# Side-chain substitutions in a nanobody against initiation factor IF-3

The target is translation initiation factor IF-3 from Katanobacteria.

Target sequence: MIIHRRYNVNHFIKAPEVRLVGEGRNELISTGKALAEAQALGLDLVEVSSNTNPPVCKLIEYKKFLYQQKQKEQKGKVPSTEQKEFRIRPSIGSGDFQVRINRARQFLLKKNPVKITVQFVGREITHVDIGKQKIVEFTKSLADIGHPEGEPNFEPKNKAIWLIIKPN

Starting nanobody, numbered sequentially along the chain: QVQLQESGGGLVQAGGSLRLSCAGSGRTLSTYTMAWFRQAPGKEREFVSSIRADNGKIVYRDSVKGRFTIARDNAANAVYLQMNSLKPEDTAVYYCAAVRSVLGSFYWGQGTQVTVSS

The two are predicted to dock like this:
Amino acid sequence: MIIHRRYNVNHFIKAPEVRLVGEGRNELISTGKALAEAQALGLDLVEVSSNTNPPVCKLIEYKKFLYQQKQKEQKGKVPSTEQKEFRIRPSIGSGDFQVRINRARQFLLKKNPVKITVQFVGREITHVDIGKQKIVEFTKSLADIGHPEGEPNFEPKNKAIWLIIKPN
Amino acid sequence: QVQLQESGGGLVQAGGSLRLSCAGSGRTLSTYTMAWFRQAPGKEREFVSSIRADNGKIVYRDSVKGRFTIARDNAANAVYLQMNSLKPEDTAVYYCAAVRSVLGSFYWGQGTQVTVSS
Repeated sequence: MIIHRRYNVNHFIKAPEVRLVGEGRNELISTGKALAEAQALGLDLVEVSSNTNPPVCKLIEYKKFLYQQKQKEQKGKVPSTEQKEFRIRPSIGSGDFQVRINRARQFLLKKNPVKITVQFVGREITHVDIGKQKIVEFTKSLADIGHPEGEPNFEPKNKAIWLIIKPN
Repeated sequence: QVQLQESGGGLVQAGGSLRLSCAGSGRTLSTYTMAWFRQAPGKEREFVSSIRADNGKIVYRDSVKGRFTIARDNAANAVYLQMNSLKPEDTAVYYCAAVRSVLGSFYWGQGTQVTVSS
């Protein structure tokens, strides 16, 4: 099935006001002002949700937005293939740790997010602080090309701490 | 992440000039579309000027065209807004923004106050 236009864009947005969202923006704005801003910045006004009032919109190039949505759908179908997970023990040696950092760097340079997971086994769970230190060190080593998505998450069922690092 | 710091605001009489600076850190500004916005008390933030990353295209709001000049200085990792022939209507907090079109992300500075007296 060929879909020519999947989202309302620019002048196809009929609502008088929109909620502009995106990293760094979450505000209510008139549709006319939002469209003028899109044009001034060389972007499109894209309606990403029409089931809310006001509709939720982004300022983004439409082709790039479609590419992002295609990647999300493929990730949903094969969720582990585009986010590289690096699993380590809290006792990982410095050499092996650096190898993991170097590999993660390559994924972030290609604009792929990474997940760092510290897996605890047996008595290692009593050393949660060491695992947290490894996550902080991993994140700090990649800070020039990536940023953490929130705070580390603890999974008590799996005895793991993890964090996602997104590319800059 | 890119961090932005505006400076150069102040009090000036009508007809005077000010030069606003927006210094970038953390990332180079050369890959961002850079923009100036302003917000007067009790009013919505409004677009003032932009300079695109991909082709260098410059846009001004009509009311400042011919009076304001935006310039990018990649060596200094900064963007400037030269404001001439200032009017009381230009009184506002001026914000610098870096816009990354791929992610639809805006990064804002803290703002600098410009006050134009009659």

All structures and effects on binding described here are computed predictions, not measurements.

## Step 1: Ser50→Lys, Val59→Ser, Phe106→Tyr

With Ser50→Lys and Val59→Ser in the nanobody's CDR2 and Phe106→Tyr in CDR3, predicted binding is reduced. In the starting design, Ser50 hydrogen-bonds to the backbone of target Ala40, Val59 rests against that alanine, and Phe106 lies on target Leu41. The variant cannot be placed reliably, so we can only infer that a long charged side chain and added hydroxyls suit this nonpolar patch poorly. The starting sequence remains the working design.

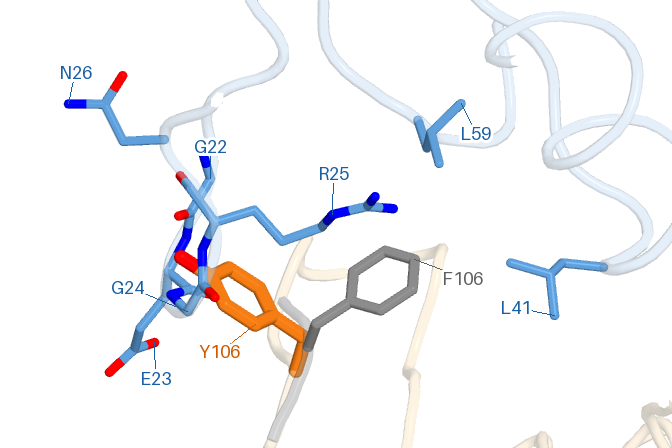
Phe106→Tyr on the earlier pose, near target Glu23, Arg25, Leu41 and Leu59, with the old side chain gray, the new one orange and target residues blue. In every panel, a dashed line is a polar contact in that particular model; some don't hold up in repeat predictions, and the text doesn't count them.

## Step 2: Ser101→Asp

Ser101→Asp in CDR3 leaves predicted binding essentially unchanged. The serine only grazes target Leu43 and Glu61, and after a shift in pose the aspartate grazes Glu61 alone. Placing one carboxylate near another might carry a cost, but this contact is probably too loose to matter. The serine stays.

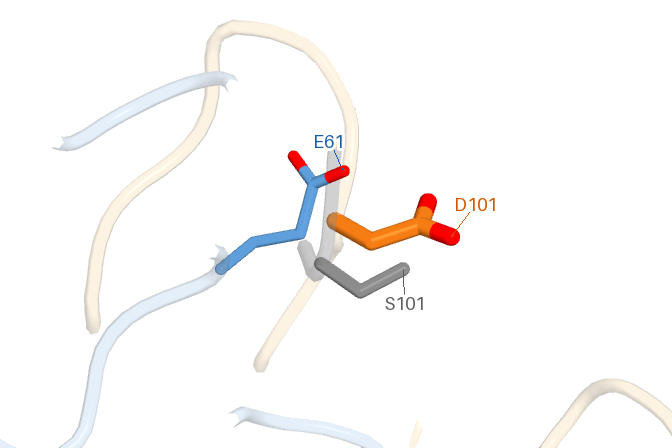
Ser101→Asp beside target Glu61, with the old binder superposed on the new pose.

## Step 3: Ser50→Tyr

The modelled interaction gets weaker with Ser50→Tyr alone. Serine's short side chain brings its hydroxyl to the backbone of target Ala40, whereas the tyrosine variant finds no convincing pose. Tyrosine carries its hydroxyl at the far end of a ring, and the likely problem is too little room so close to the target's main chain. The substitution is dropped.

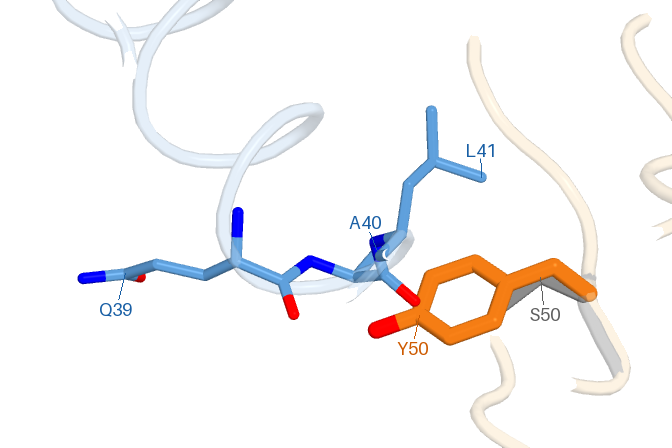
Ser50→Tyr on the earlier pose, next to target Gln39, Ala40 and Leu41.

## Step 4: Val99→Tyr, Leu103→Asn

The CDR3 pair Val99→Tyr and Leu103→Asn is predicted to be tolerated, without any gain. Val99 sits at the very edge of contact with target Leu41 and Leu43; in the variant the pose shifts and the tyrosine packs against Leu43. Position 103 has no consistent partner as either leucine or asparagine. The extra packing brings no net benefit, and neither substitution is kept.

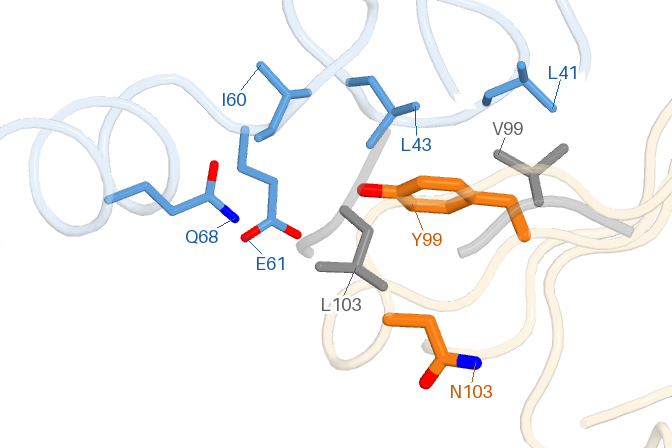
Val99→Tyr and Leu103→Asn with target Leu41, Leu43, Ile60, Glu61 and Gln68.

## Step 5: Thr28→Ser, Met34→Val, Ser105→Pro

A nanobody carrying Thr28→Ser and Met34→Val in CDR1, plus Ser105→Pro in CDR3, is expected to be a weaker binder. None of the original residues holds a stable contact with the target, and the variant's placement is uncertain, so contacts do not explain the result. An indirect effect is plausible, since Met34 usually points into a nanobody's core and proline restricts a loop's backbone. All three are discarded.

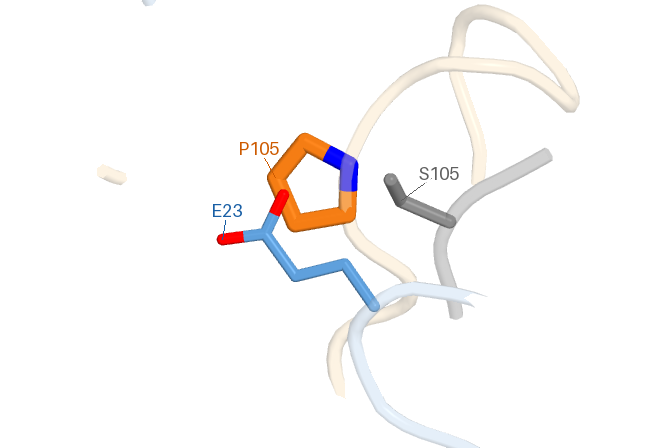
Ser105→Pro on the earlier pose, near target Glu23.

## Step 6: Arg52→Gly, Gly104→Asn, Ser105→Asn

Predicted binding is about the same after Arg52→Gly in CDR2 with Gly104→Asn and Ser105→Asn in CDR3. Removing the arginine gives up its packing against target Gly42. Meanwhile Asn105 forms a new hydrogen bond to target Lys64, which Asn104 just brushes. Loss and gain may cancel, or both may be minor. The working design stays as it is.

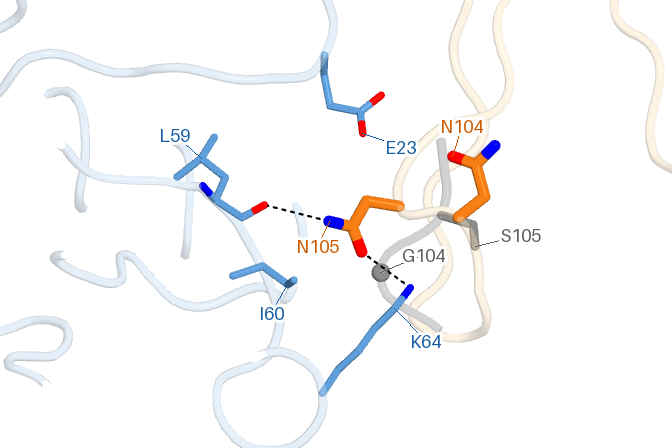
Gly104→Asn and Ser105→Asn near target Glu23, Leu59, Ile60 and Lys64, with the old binder superposed on the new pose.

## Step 7: Thr33→Val, Phe106→Asp

Combining Thr33→Val in CDR1 with Phe106→Asp is predicted to be damaging. Both original side chains lean on target Leu41, and the variant has no well-defined pose. Valine is nearly the same shape as threonine, so the likelier cause is a carboxylate replacing an aromatic ring beside a leucine, although this step does not separate the two. Neither is retained.

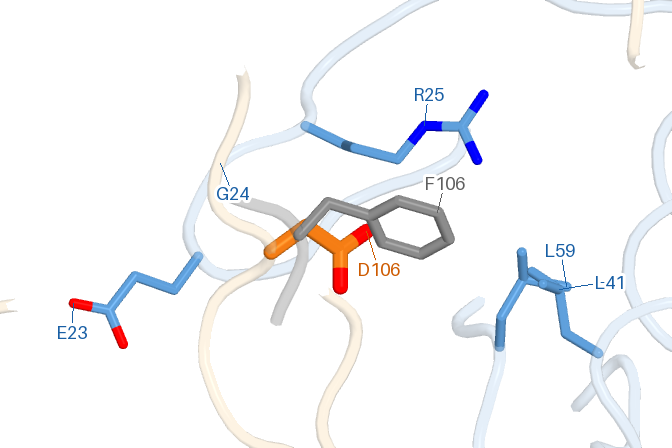
Phe106→Asp on the earlier pose, among target Glu23, Gly24, Arg25, Leu41 and Leu59.

## Step 8: Thr33→Met, Leu103→Lys

With Thr33→Met and Leu103→Lys, predicted binding is greatly improved. Where threonine packed only against target Leu41, the longer, flexible methionine also reaches Leu43. Lys103 lightly touches target Lys58 and Ile60, whereas the leucine had no lasting contact.

The pose shifts too. Binder Arg52 now forms a salt bridge with target Glu61, and the framework joins in, with Phe37 against target Leu41 and Glu44 against target Lys33. The gain may come from this broader reseating, and it cannot be assigned to either substitution alone. Both enter the working design.

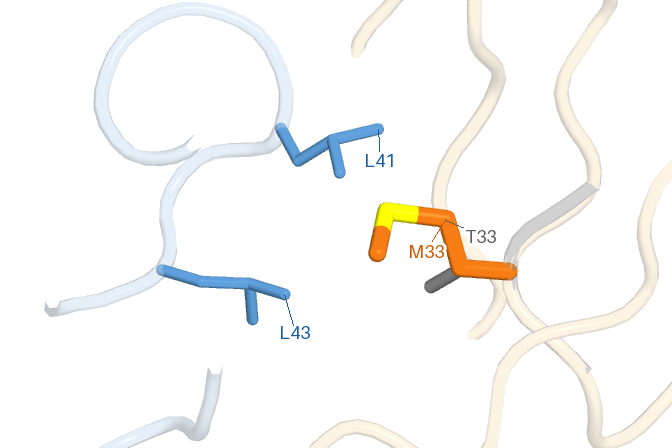
Thr33→Met beside target Leu41 and Leu43, with the old binder superposed on the new pose.

## Step 9: Met33→Phe, Val59→Trp, Gly104→Trp

Introducing Met33→Phe, Val59→Trp and Gly104→Trp makes the modelled interaction much weaker. In the working design, Met33 covers target Leu41 and Leu43, Val59 meets target Ala40, and Gly104 skims target Gly22, Glu23, Leu59 and Ile60. No reliable pose emerges with the three aromatics. Each puts a large rigid ring where the surfaces already approach, so crowding is a reasonable guess, and the set is rejected.

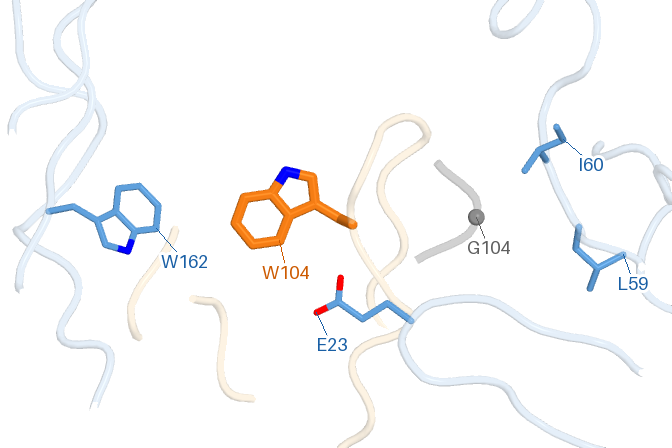
Gly104→Trp on the earlier pose, with target Glu23, Leu59, Ile60 and Trp162.

## Step 10: Arg52→His, Tyr107→Lys

Arg52→His together with Tyr107→Lys in CDR3 sharply reduces predicted binding. Arg52 pairs with target Glu61, despite lying near the positive charge of target Lys64, while Tyr107 both packs against target Glu23 and hydrogen-bonds to it. The variant cannot be positioned with confidence. Histidine, shorter and mostly neutral, probably cannot keep the salt bridge, and lysine offers Glu23 an opposite charge but no flat ring. Both original residues stay.

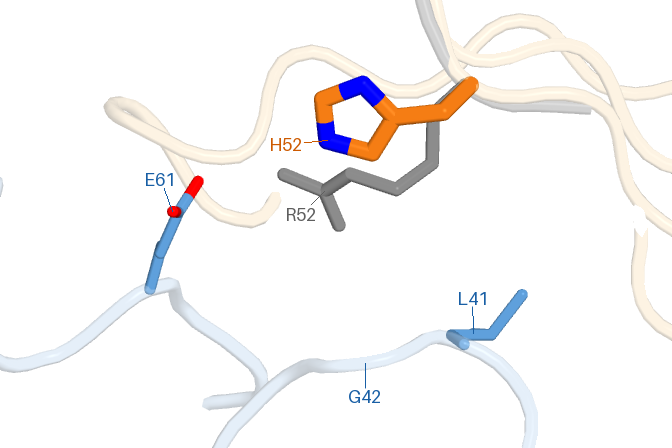
Arg52→His on the earlier pose, near target Leu41, Gly42 and Glu61.

## Step 11: Ser105→Ala

On its own, Ser105→Ala is predicted to be severely damaging. In the current pose the serine lies against target Glu23 and hydrogen-bonds to it, and with alanine the complex has no dependable arrangement. Only a hydroxyl has been removed, which suggests that this group matters here, either through that bond or by helping to shape CDR3. Ser105 is kept.

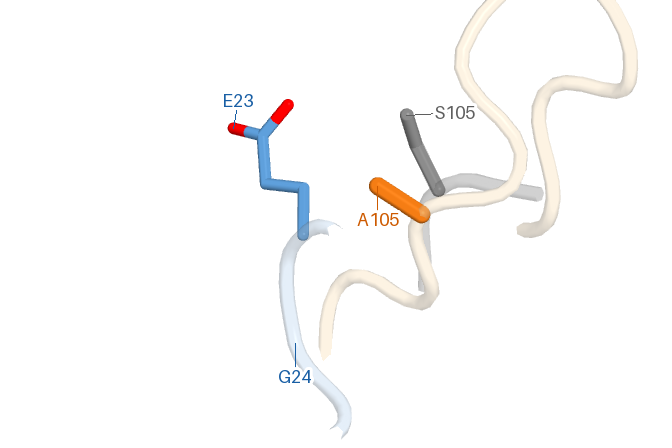
Ser105→Ala on the earlier pose, beside target Glu23 and Gly24.

## Step 12: Gly26→Gln, Ser101→Ala, Tyr107→Leu

The variant with Gly26→Gln, Ser101→Ala and Tyr107→Leu is expected to be a far weaker binder. Gly26, in CDR1, has no regular target partner. Ser101, however, now hydrogen-bonds to target Glu61 through both backbone and side chain, and Tyr107 holds target Glu23. The variant's pose is unresolved; losing the hydroxyls and the ring could account for that, but no single substitution is isolated. None is carried forward.

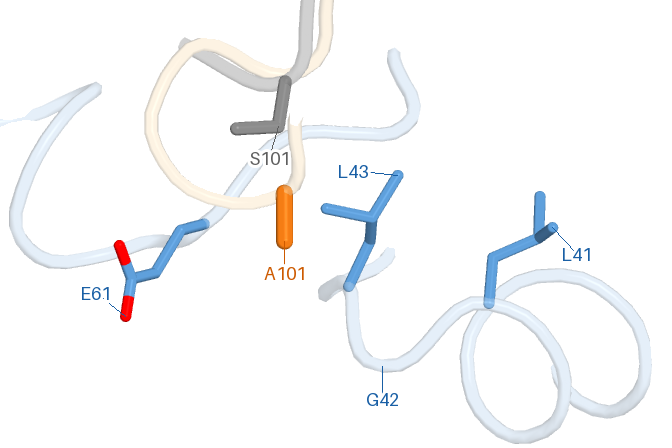
Ser101→Ala with target Leu41, Gly42, Leu43 and Glu61.

## Step 13: Met33→Thr, Ile58→Thr, Val102→Ala

The modelled interaction gets stronger with Met33→Thr, Ile58→Thr and Val102→Ala, one in each CDR. Val102 packed against target Lys64, Phe65 and Gln68. The smaller alanine stays on Lys64 and makes a backbone hydrogen bond to Gln68, perhaps because the loop can approach this helix more closely. Binder position 58 has no consistent contact before or after, and the restored Thr33 only grazes target Leu41.

Elsewhere, binder Ser50 regains its bond to the target's Ala40 backbone, while Arg52 and Ser101 settle against target Gly42 and Glu61, respectively. Framework Phe37 and Phe47 come off target Leu41, and Glu44 loses its packing on target Lys33. Methionine at binder position 33 is evidently dispensable in this combination. All three substitutions join the working design.

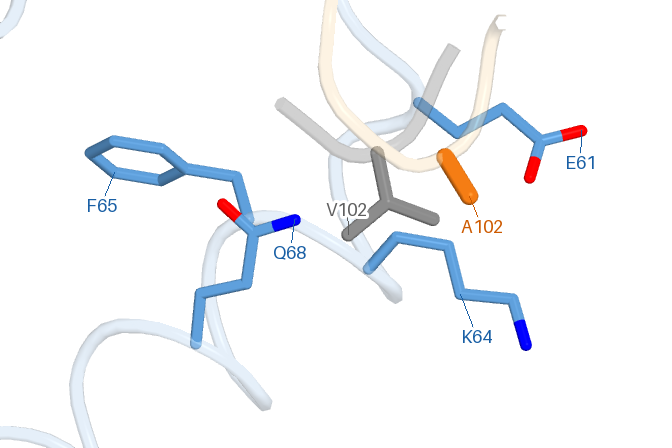
Val102→Ala with target Glu61, Lys64, Phe65 and Gln68.

## Step 14: Arg100→Asp

Reversing a CDR3 charge with Arg100→Asp improves predicted binding. Neither side chain makes a stable contact with the target, and binder Ser105 and Tyr107 actually lose their hydrogen bonds to target Glu23, so the contacts leave the gain unexplained. A change in loop conformation or longer-range electrostatics is possible. Asp100 is carried forward.

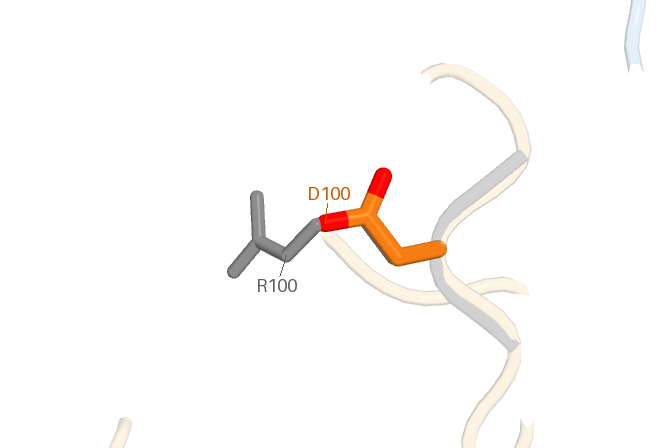
Arg100→Asp, with no target residue close enough to be drawn.

## Step 15: Ser50→Leu, Val99→Arg, Phe106→Thr

Predicted binding is greatly reduced by Ser50→Leu, Val99→Arg and Phe106→Thr. By now Phe106 nestles among target Gly24, Arg25, Leu41, Leu43 and Leu59, with its backbone hydrogen-bonded to that of Glu23. The variant gives no trustworthy pose, and each substitution is suspect. Threonine is too small to replace the ring, leucine lacks the hydroxyl that bonds to target Ala40, and arginine brings a charge close to target Leu41 and Leu43. The working design is left alone.

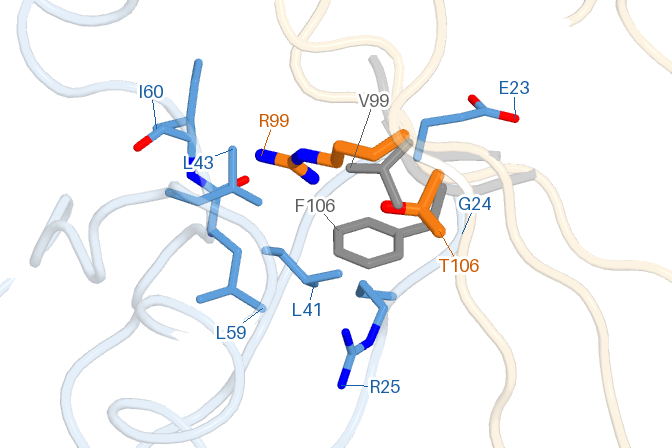
Phe106→Thr and Val99→Arg on the earlier pose, among target Glu23, Arg25, Leu41, Leu43 and Leu59.

## Step 16: Val99→Phe

Val99→Phe alone makes the modelled interaction far weaker. The valine only just reaches target Leu41 and Leu43, yet with a larger hydrophobic residue the nanobody no longer docks convincingly. Tyrosine was tolerated here in step 4, but in a different CDR3 sequence and with a shift in pose. The present arrangement may be less able to make room for a ring. Valine remains.

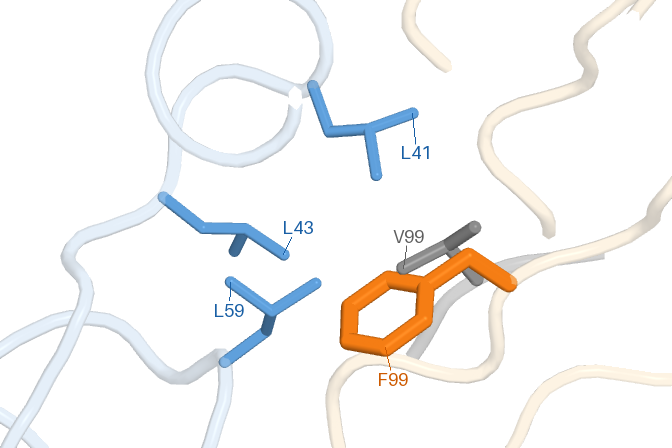
Val99→Phe beside target Leu41, Leu43 and Leu59.

## Step 17: Ser101→Arg

Ser101→Arg is predicted to be tolerated, leaving binding about level. Arginine preserves the serine's main-chain hydrogen bond and packing with target Glu61, and replaces the side-chain hydrogen bond with a salt bridge. It also lies against target Leu43 and bonds to the backbone of target Gly42. The cost of ordering and desolvating a long charged side chain may offset these additions. The working design keeps serine.

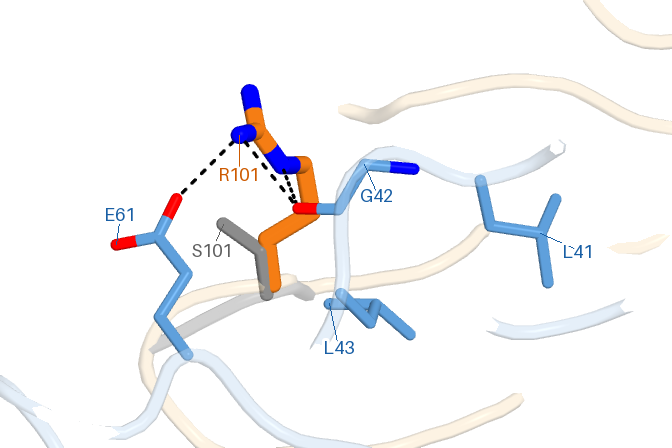
Ser101→Arg with target Leu41, Gly42, Leu43 and Glu61.

## The resulting design

The best design overall is the one from step 14, which is expected to be a much stronger binder than the start. It carries Ile58→Thr, Arg100→Asp, Val102→Ala and Leu103→Lys, with position 33 back to threonine.

Final sequence: QVQLQESGGGLVQAGGSLRLSCAGSGRTLSTYTMAWFRQAPGKEREFVSSIRADNGKTVYRDSVKGRFTIARDNAANAVYLQMNSLKPEDTAVYYCAAVDSAKGSFYWGQGTQVTVSS

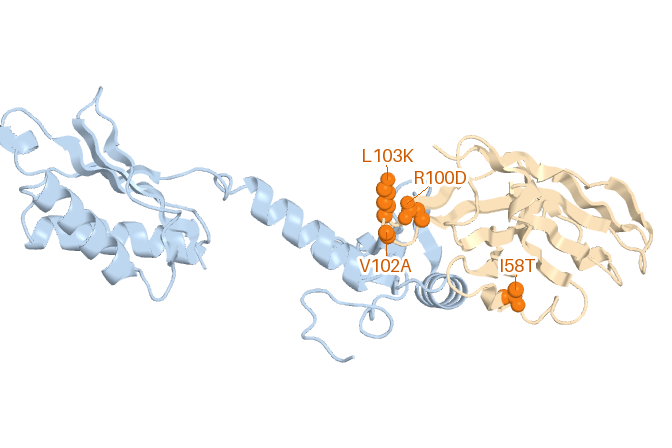
The whole final complex, with the target pale blue, the binder pale orange and side chains that differ from the start as orange spheres.

## What this target wants from a binder

The predictions favor a CDR3 that pairs its backbone with the target's, at binder position 101 with target Glu61 and at 106 with target Glu23. Phenylalanine at 106 suits the hydrophobic patch of target Leu41, Leu43 and Leu59; every variant replacing it fares worse, though always alongside other substitutions. Position 101 accepts serine or arginine, both able to bond to Glu61, and a small alanine at 102 fits against target Lys64 and Gln68. Ser105 and Tyr107 rest on target Glu23 and are worth keeping, with the more direct evidence for serine. Aspartate is favored over arginine at 100, despite having no direct partner.

Outside CDR3, the favored arrangement has a short hydrogen-bonding Ser50 and nonpolar Val59 and Phe47 around target Ala40. Framework Glu44 and Arg45 form salt bridges with target Lys33 and Glu27, respectively, although Arg45 also lies near target Arg25. Binder Phe37 meets target Glu37, and Trp108 packs against target Gly24 and bonds to its backbone.

The predictions argue against bulky residues at binder position 50, alanine at 105, phenylalanine at 99 in the final loop, and several new aromatics at once where the surfaces already meet. Additional contacts alone are no assurance of stronger predicted binding.